The target is cytidylate kinase from Nitrososphaerota.

Target sequence: MSKVVICVSGFAGSGKSTLCRKLAEALNLRYVSGGDGLKLLAIERGYSPGGEEWWETSEGFKFLEERLKNPEFDKEVDRKLLELAEEGNIVIDSWVLPWLYKGGFNIWLKAKPEVRAKRLSERSKVSVEEARKMLQRRDRESSDLYRRLYGIELGKDFEPFHLILDTSNLDEESVFKIALTAVREFFKL

Starting minibinder sequence: MARPADRFTISAEGEVKGRPYLRLEGDDGSYVIVKPPKNFPDSQSFAEIERLMRKIARLMREIRRR

All structures and binding outcomes here are computer predictions, not laboratory measurements.

## Step 1: Asp28 and Arg61

Changing the binder's aspartate 28 to asparagine and arginine 61 to isoleucine weakens predicted binding, so the starting design remains the parent sequence. Asp28, in a loop, rests against target Asn169, while Arg61 in the helix has no consistent partner. The variant cannot be placed reliably on the target, and either change could be responsible.

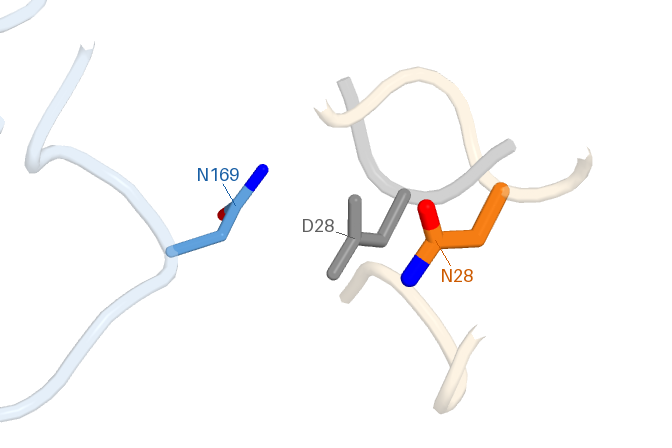
Aspartate 28 to asparagine beside target Asn169, with the old side chain gray, the new one orange and the target blue. Each close-up shows one of several predicted models, with close polar atoms joined by dashes; the text follows the consensus of the predictions, so the two can differ.

## Step 2: Lys35 and Glu48

With lysine 35 to proline and glutamate 48 to leucine, the binder scores below the parent sequence. Lys35 hydrogen-bonds to the target backbone at Phe158, Glu159, Phe161 and His162, and Glu48 forms a salt bridge with target Lys188. The variant's position is uncertain, but proline, lacking both a side-chain amine and a backbone NH, probably disrupts those hydrogen bonds.

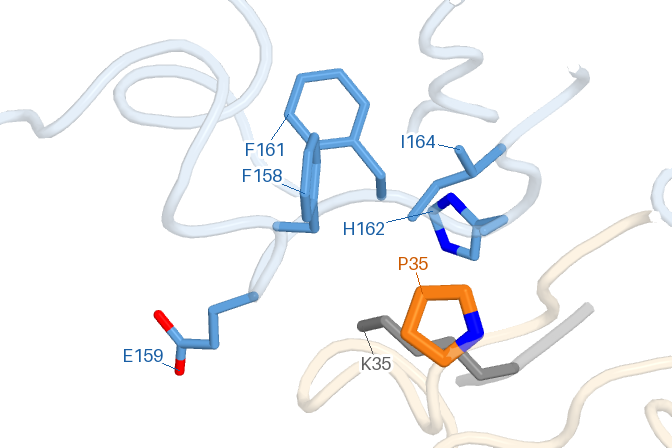
Lysine 35 to proline, with target Phe158, Glu159, Phe161 and His162.

## Step 3: Ser30 and Leu59

Serine 30 to phenylalanine and leucine 59 to methionine leave predicted binding about level, and neither is kept. Phe30 reaches target Leu165, and Met59 adds target Thr181 to leucine's contacts with Lys177 and Ile178. Losses elsewhere, including binder Lys35's bond to target Phe161, may offset these gains.

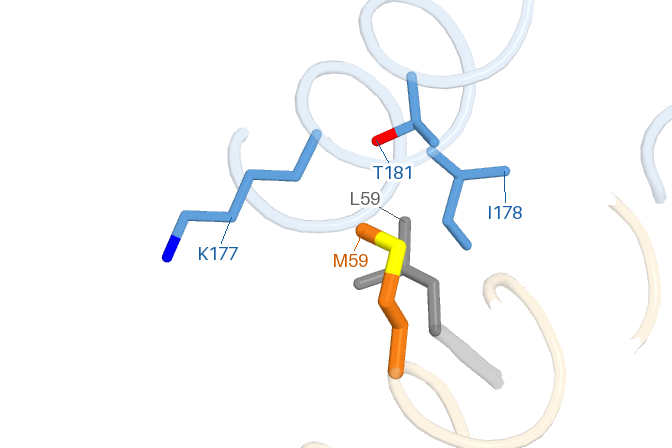
Leucine 59 to methionine, with target Lys177, Ile178 and Thr181.

## Step 4: Ile33 and Glu48

Isoleucine 33 to valine with glutamate 48 to glycine scores about the same as the parent sequence, which stays. Valine preserves both backbone pairing and side-chain contact with target Ile164. Glycine gives up the salt bridge to target Lys188, suggesting that this bridge is dispensable.

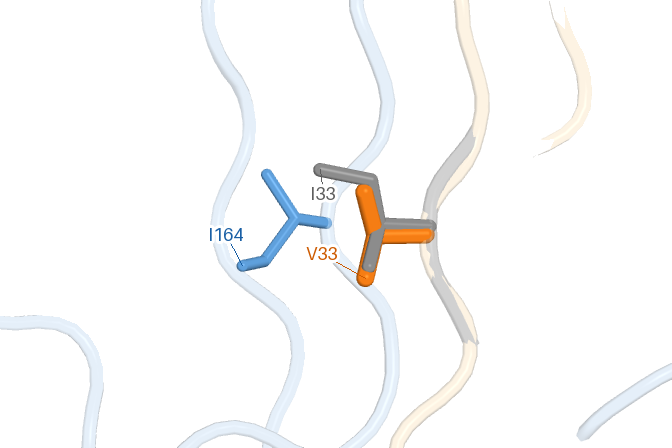
Isoleucine 33 to valine beside target Ile164.

## Step 5: Asp28 and Val32

Predicted binding is weaker after changing aspartate 28 to serine and valine 32 to glutamine. In the parent sequence, Asp28 touches target Asn169, and Val32, on the binder's third strand, lies against target Leu165. No dependable complex emerges, though a polar glutamine plausibly suits that hydrophobic neighbour poorly.

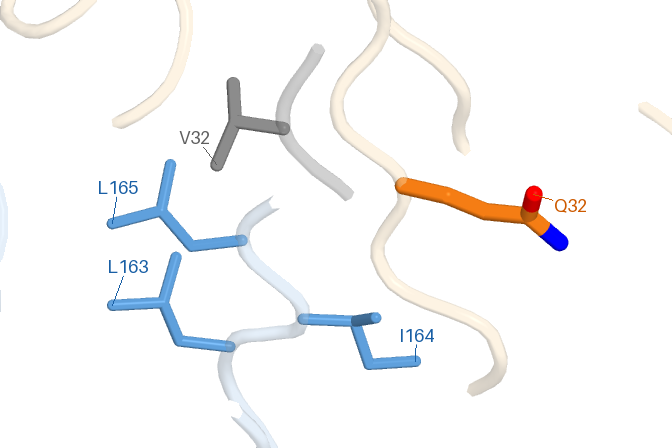
Valine 32 to glutamine, overlaid on the earlier pose, with target Leu163, Ile164 and Leu165.

## Step 6: Tyr31 and Lys55

Tyrosine 31 to glycine and lysine 55 to tyrosine put the design below the parent sequence. Tyr31 hydrogen-bonds to target Lys110 and pairs backbones with Asp166, while Lys55 forms a salt bridge with target Glu185. The new contacts are unresolved, but glycine may loosen the strand, and tyrosine cannot supply lysine's charge.

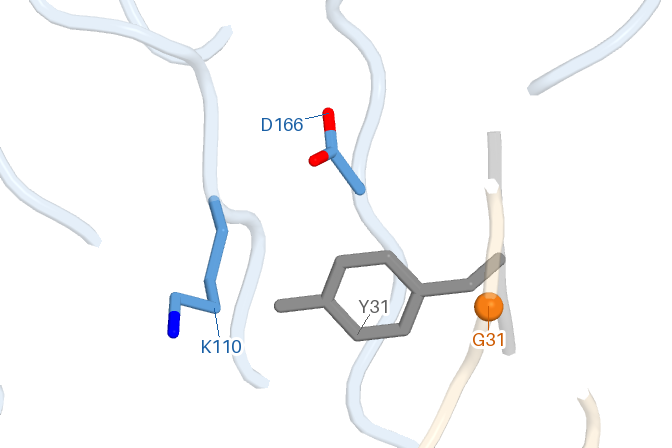
Tyrosine 31 to glycine, overlaid on the earlier pose, with target Lys110 and Asp166.

## Step 7: Val34 and Asn39

Changing valine 34 to leucine and asparagine 39 to glutamate strengthens predicted binding, and both enter the parent sequence. Val34 only grazes target His162 and Leu163, whereas the longer leucine settles against Leu163. Glu39 brushes target Lys102, where asparagine had no lasting contact. Better hydrophobic packing is a plausible reason, although the changes are not tested separately.

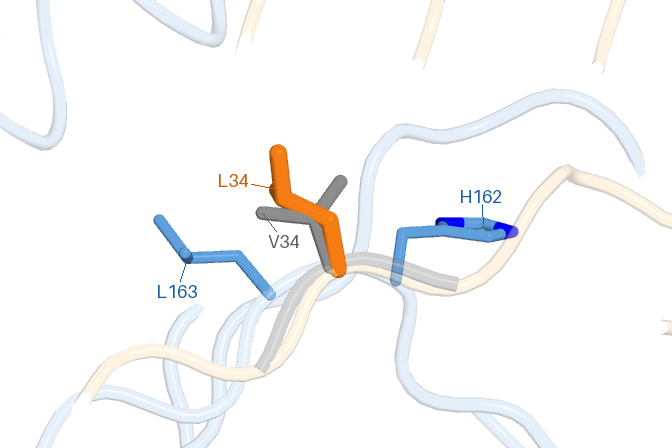
Valine 34 to leucine, with target His162 and Leu163.

## Step 8: Val32 and Lys35

Valine 32 to tyrosine with lysine 35 to asparagine scores far below the new parent sequence. Val32 lightly touches target residues 163 to 165, and Lys35 bonds to the target backbone at Phe158 and His162. The variant has no clear placement; tyrosine may be too bulky, and asparagine too short to reach Phe158.

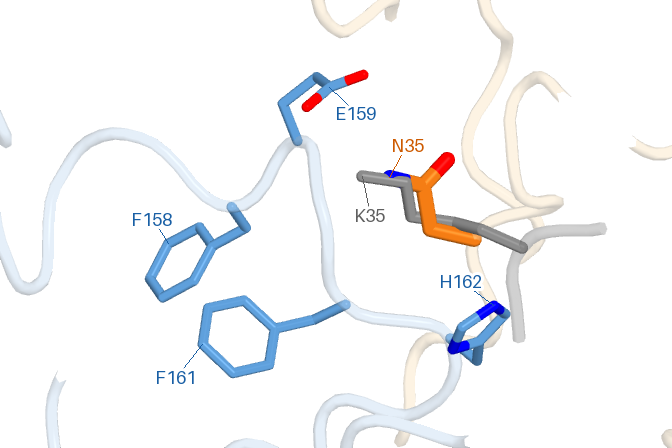
Lysine 35 to asparagine, with target Phe158, Glu159, Phe161 and His162.

## Step 9: Ile33 and Leu59

Isoleucine 33 to serine and leucine 59 to asparagine give weaker predicted binding. Ile33 lies against target Ile164, and Leu59 against Lys177 and Ile178 of the target helix. Both replacements are polar and probably sacrifice hydrophobic contact, though the modelled complex is too uncertain to show this.

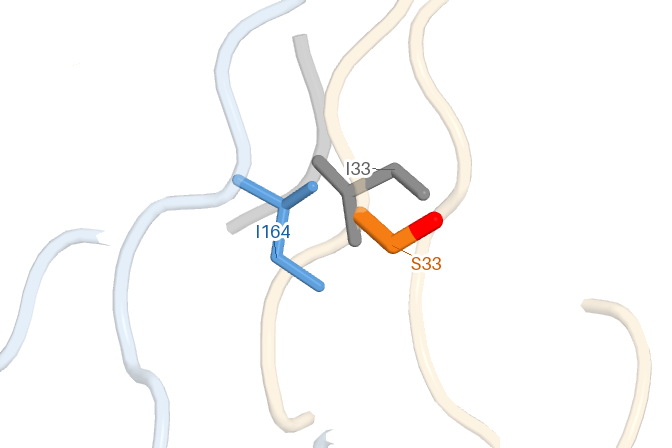
Isoleucine 33 to serine, overlaid on the earlier pose, with target Ile164.

## Step 10: Pro37 and Met60

After proline 37 to arginine and methionine 60 to lysine, predicted binding is much weaker. Pro37 nestles against target His162 and Phe186, and Met60 against target Ile178. No convincing arrangement is found for the variant, perhaps because long, charged side chains are costly to bury at these largely nonpolar sites.

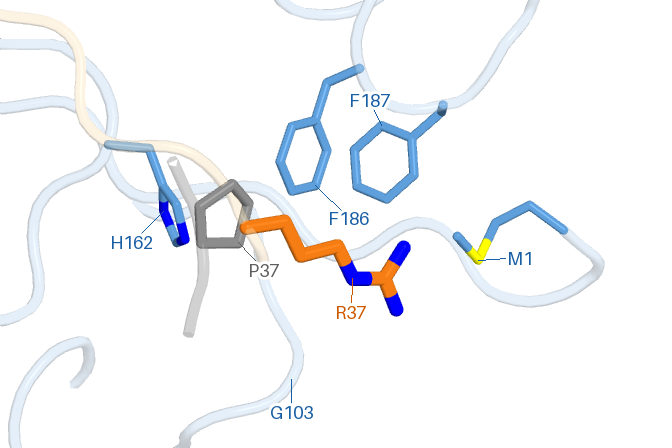
Proline 37 to arginine, with target Gly103, His162, Phe186 and Phe187.

## Step 11: Leu34 and Ile56

The design carrying leucine 34 to phenylalanine and isoleucine 56 to valine falls far below the parent sequence. Leu34 contacts target Leu163, and Ile56 contacts target Ile178. The ring may crowd the strand while valine shortens the helix's reach, but there is no trustworthy structure to confirm either idea.

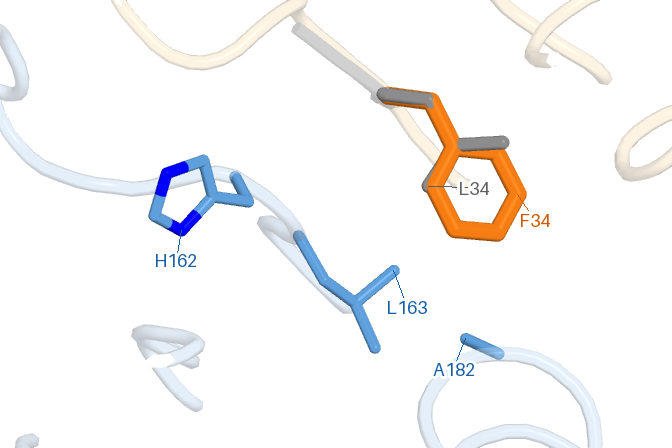
Leucine 34 to phenylalanine, with target His162, Leu163 and Ala182.

## Step 12: Tyr31 and Ile63

Tyrosine 31 to glutamate with isoleucine 63 to glutamate scores above the parent sequence and replaces it. Glu31 keeps the backbone pairing with target Asp166 and turns the hydrogen bond to Lys110 into a salt bridge. Where Ile63 simply touched target Ser174, Glu63 adds a hydrogen bond to it and a salt bridge to Lys177. Together, these gains appear to outweigh Glu63's closeness to the target's negatively charged Asp171.

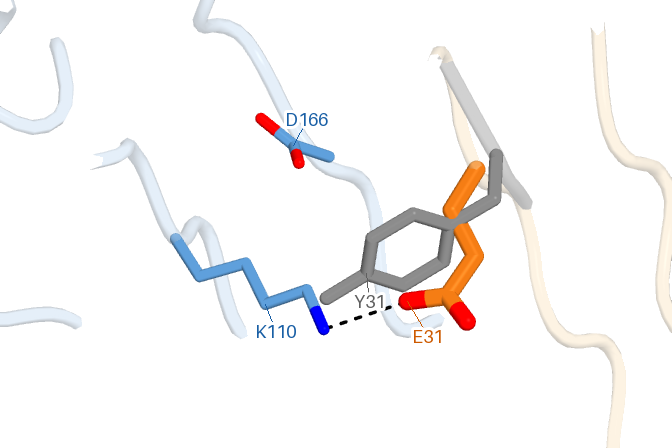
Tyrosine 31 to glutamate, with target Lys110 and Asp166.

## Step 13: Val32 and Phe40

Valine 32 to isoleucine and phenylalanine 40 to leucine make predicted binding stronger, and both are carried forward. Ile32 sits against target Leu165, which valine only skimmed, while Leu40 gives up phenylalanine's contacts with target Gly103 and Phe186. The binder also shifts, bringing its Pro4 onto target Ser174 and Ile178 and its Phe8 onto Leu170, at the cost of some loop contacts. The gain may reflect fuller strand packing, the shift, or both.

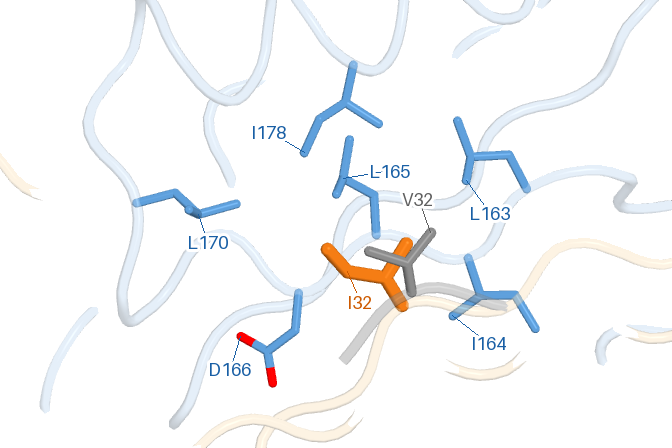
Valine 32 to isoleucine, with target Leu163, Leu165, Leu170 and Ile178.

## Step 14: Asp28 and Pro41

Changing aspartate 28 to asparagine and proline 41 to valine sharply weakens predicted binding. In the parent sequence, Asp28 touches target Asn169 and bonds through its backbone to target Lys112, while Pro41 leans on target Lys102. The variant's placement is unreliable; lost charge or a looser loop could each contribute.

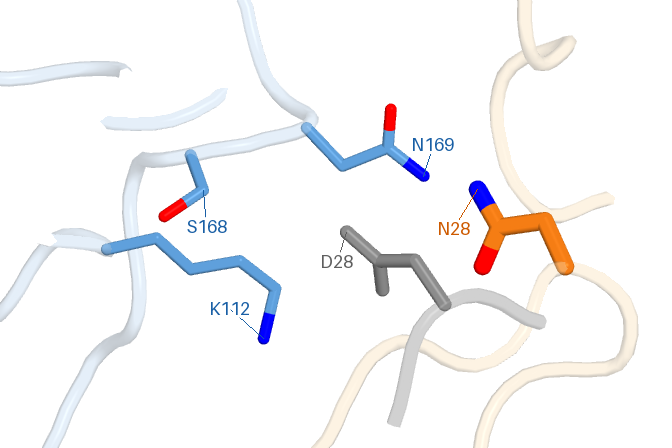
Aspartate 28 to asparagine, overlaid on the earlier pose, with target Lys112, Ser168 and Asn169.

## Step 15: Asp28 and Ser45

Aspartate 28 to asparagine, now with serine 45 to threonine, scores far below the parent sequence. No well-defined complex results. Ser45 has no regular target partner, so suspicion falls on removing the negative charge near target Lys112, although threonine could disturb its own loop.

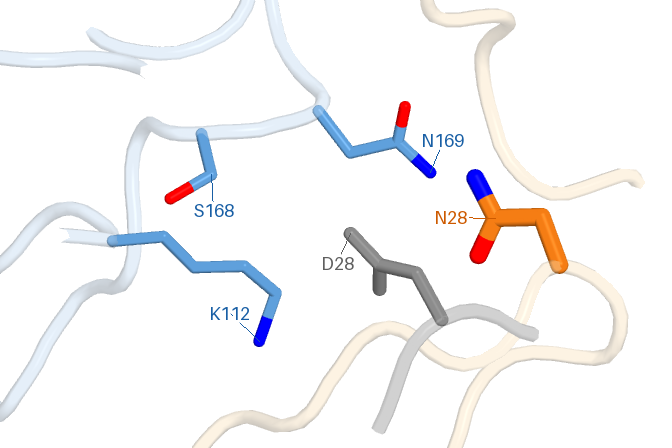
Target Lys112, Ser168 and Asn169 around aspartate 28 to asparagine, overlaid on the earlier pose.

## Step 16: Lys17 and Asp28

With lysine 17 to arginine and aspartate 28 to asparagine, predicted binding is far weaker. Lys17 makes no stable target contact, and arginine preserves its charge. The new contacts are again uncertain, but the repeated losses suggest that Asp28 matters beside target Lys112 and Asn169, even though it is never changed alone.

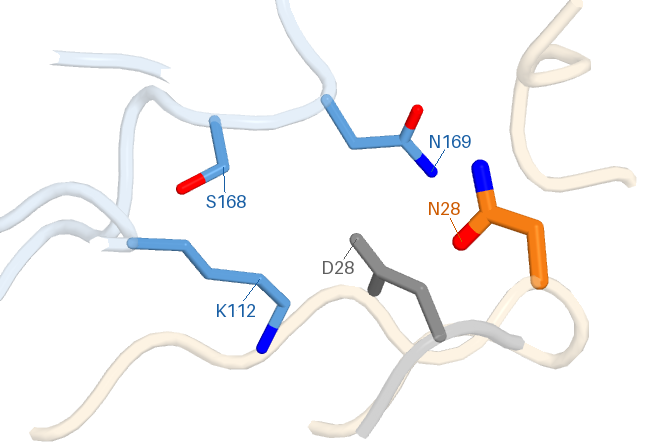
Aspartate 28 to asparagine near target Lys112, Ser168 and Asn169, shown in the earlier pose.

## Step 17: Lys38 and Pro41

Lysine 38 to proline and proline 41 to valine drop the design far below the parent sequence. Lys38 holds target Glu159 through a salt bridge, packing and a backbone hydrogen bond, and Pro41 touches target Lys102. Neither replacement keeps a steady contact. The binder shifts, gaining helix contacts with target Thr181 and Ile178 but losing those of its Pro4 and Phe8, apparently a poor exchange.

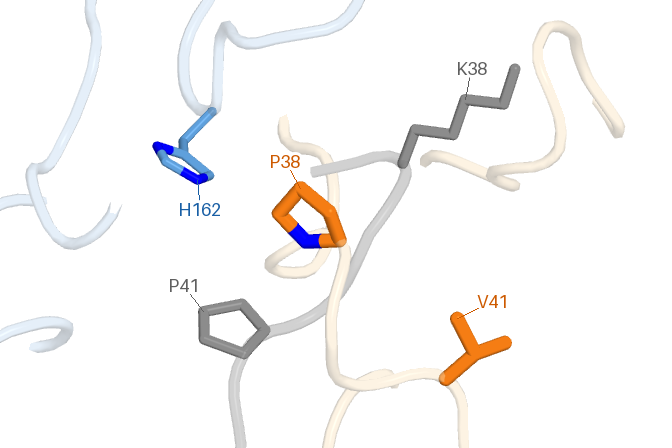
Lysine 38 to proline and proline 41 to valine near target His162, with the old binder overlaid on the new pose.

## Final design

The best design comes from step 13 and scores far above the start, with moderate confidence in its predicted interface. It carries Glu31, Ile32, Leu34, Glu39, Leu40 and Glu63.

Final sequence: MARPADRFTISAEGEVKGRPYLRLEGDDGSEIILKPPKELPDSQSFAEIERLMRKIARLMREERRR

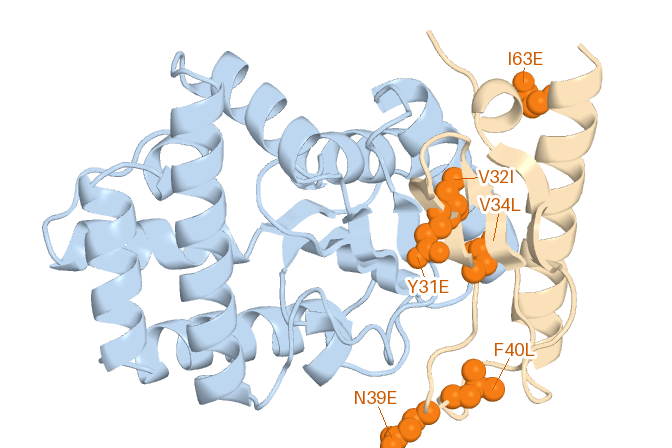
The final complex, with the target pale blue, the binder pale orange and side chains that differ from the start as orange spheres.

## What this target wants

The predictions favor a binder strand, positions 31 to 34, whose backbone pairs with target Ile164 and Asp166. Because changes come in pairs, individual preferences are inferred. Medium aliphatic side chains suit the strand: isoleucine at 32, isoleucine or valine at 33 and leucine at 34, facing target Leu165, Ile164 and Leu163. Nonpolar residues on the binder helix, such as Leu52 and Ile56, cover the adjoining target helix.

Around this core, the predictions favor complementary charges: acidic residues at binder positions 28, 31 and 63 near target Lys112, Lys110 and Lys177, and lysines at 38 and 55 near target Glu159 and Glu185. They also favor keeping binder Lys35, which bonds to the target backbone, and the loop prolines at 37 and 41. They disfavor designs that neutralize Asp28, put polar or aromatic residues at 32 to 34, place glycine at 31, or introduce proline at 35 or 38.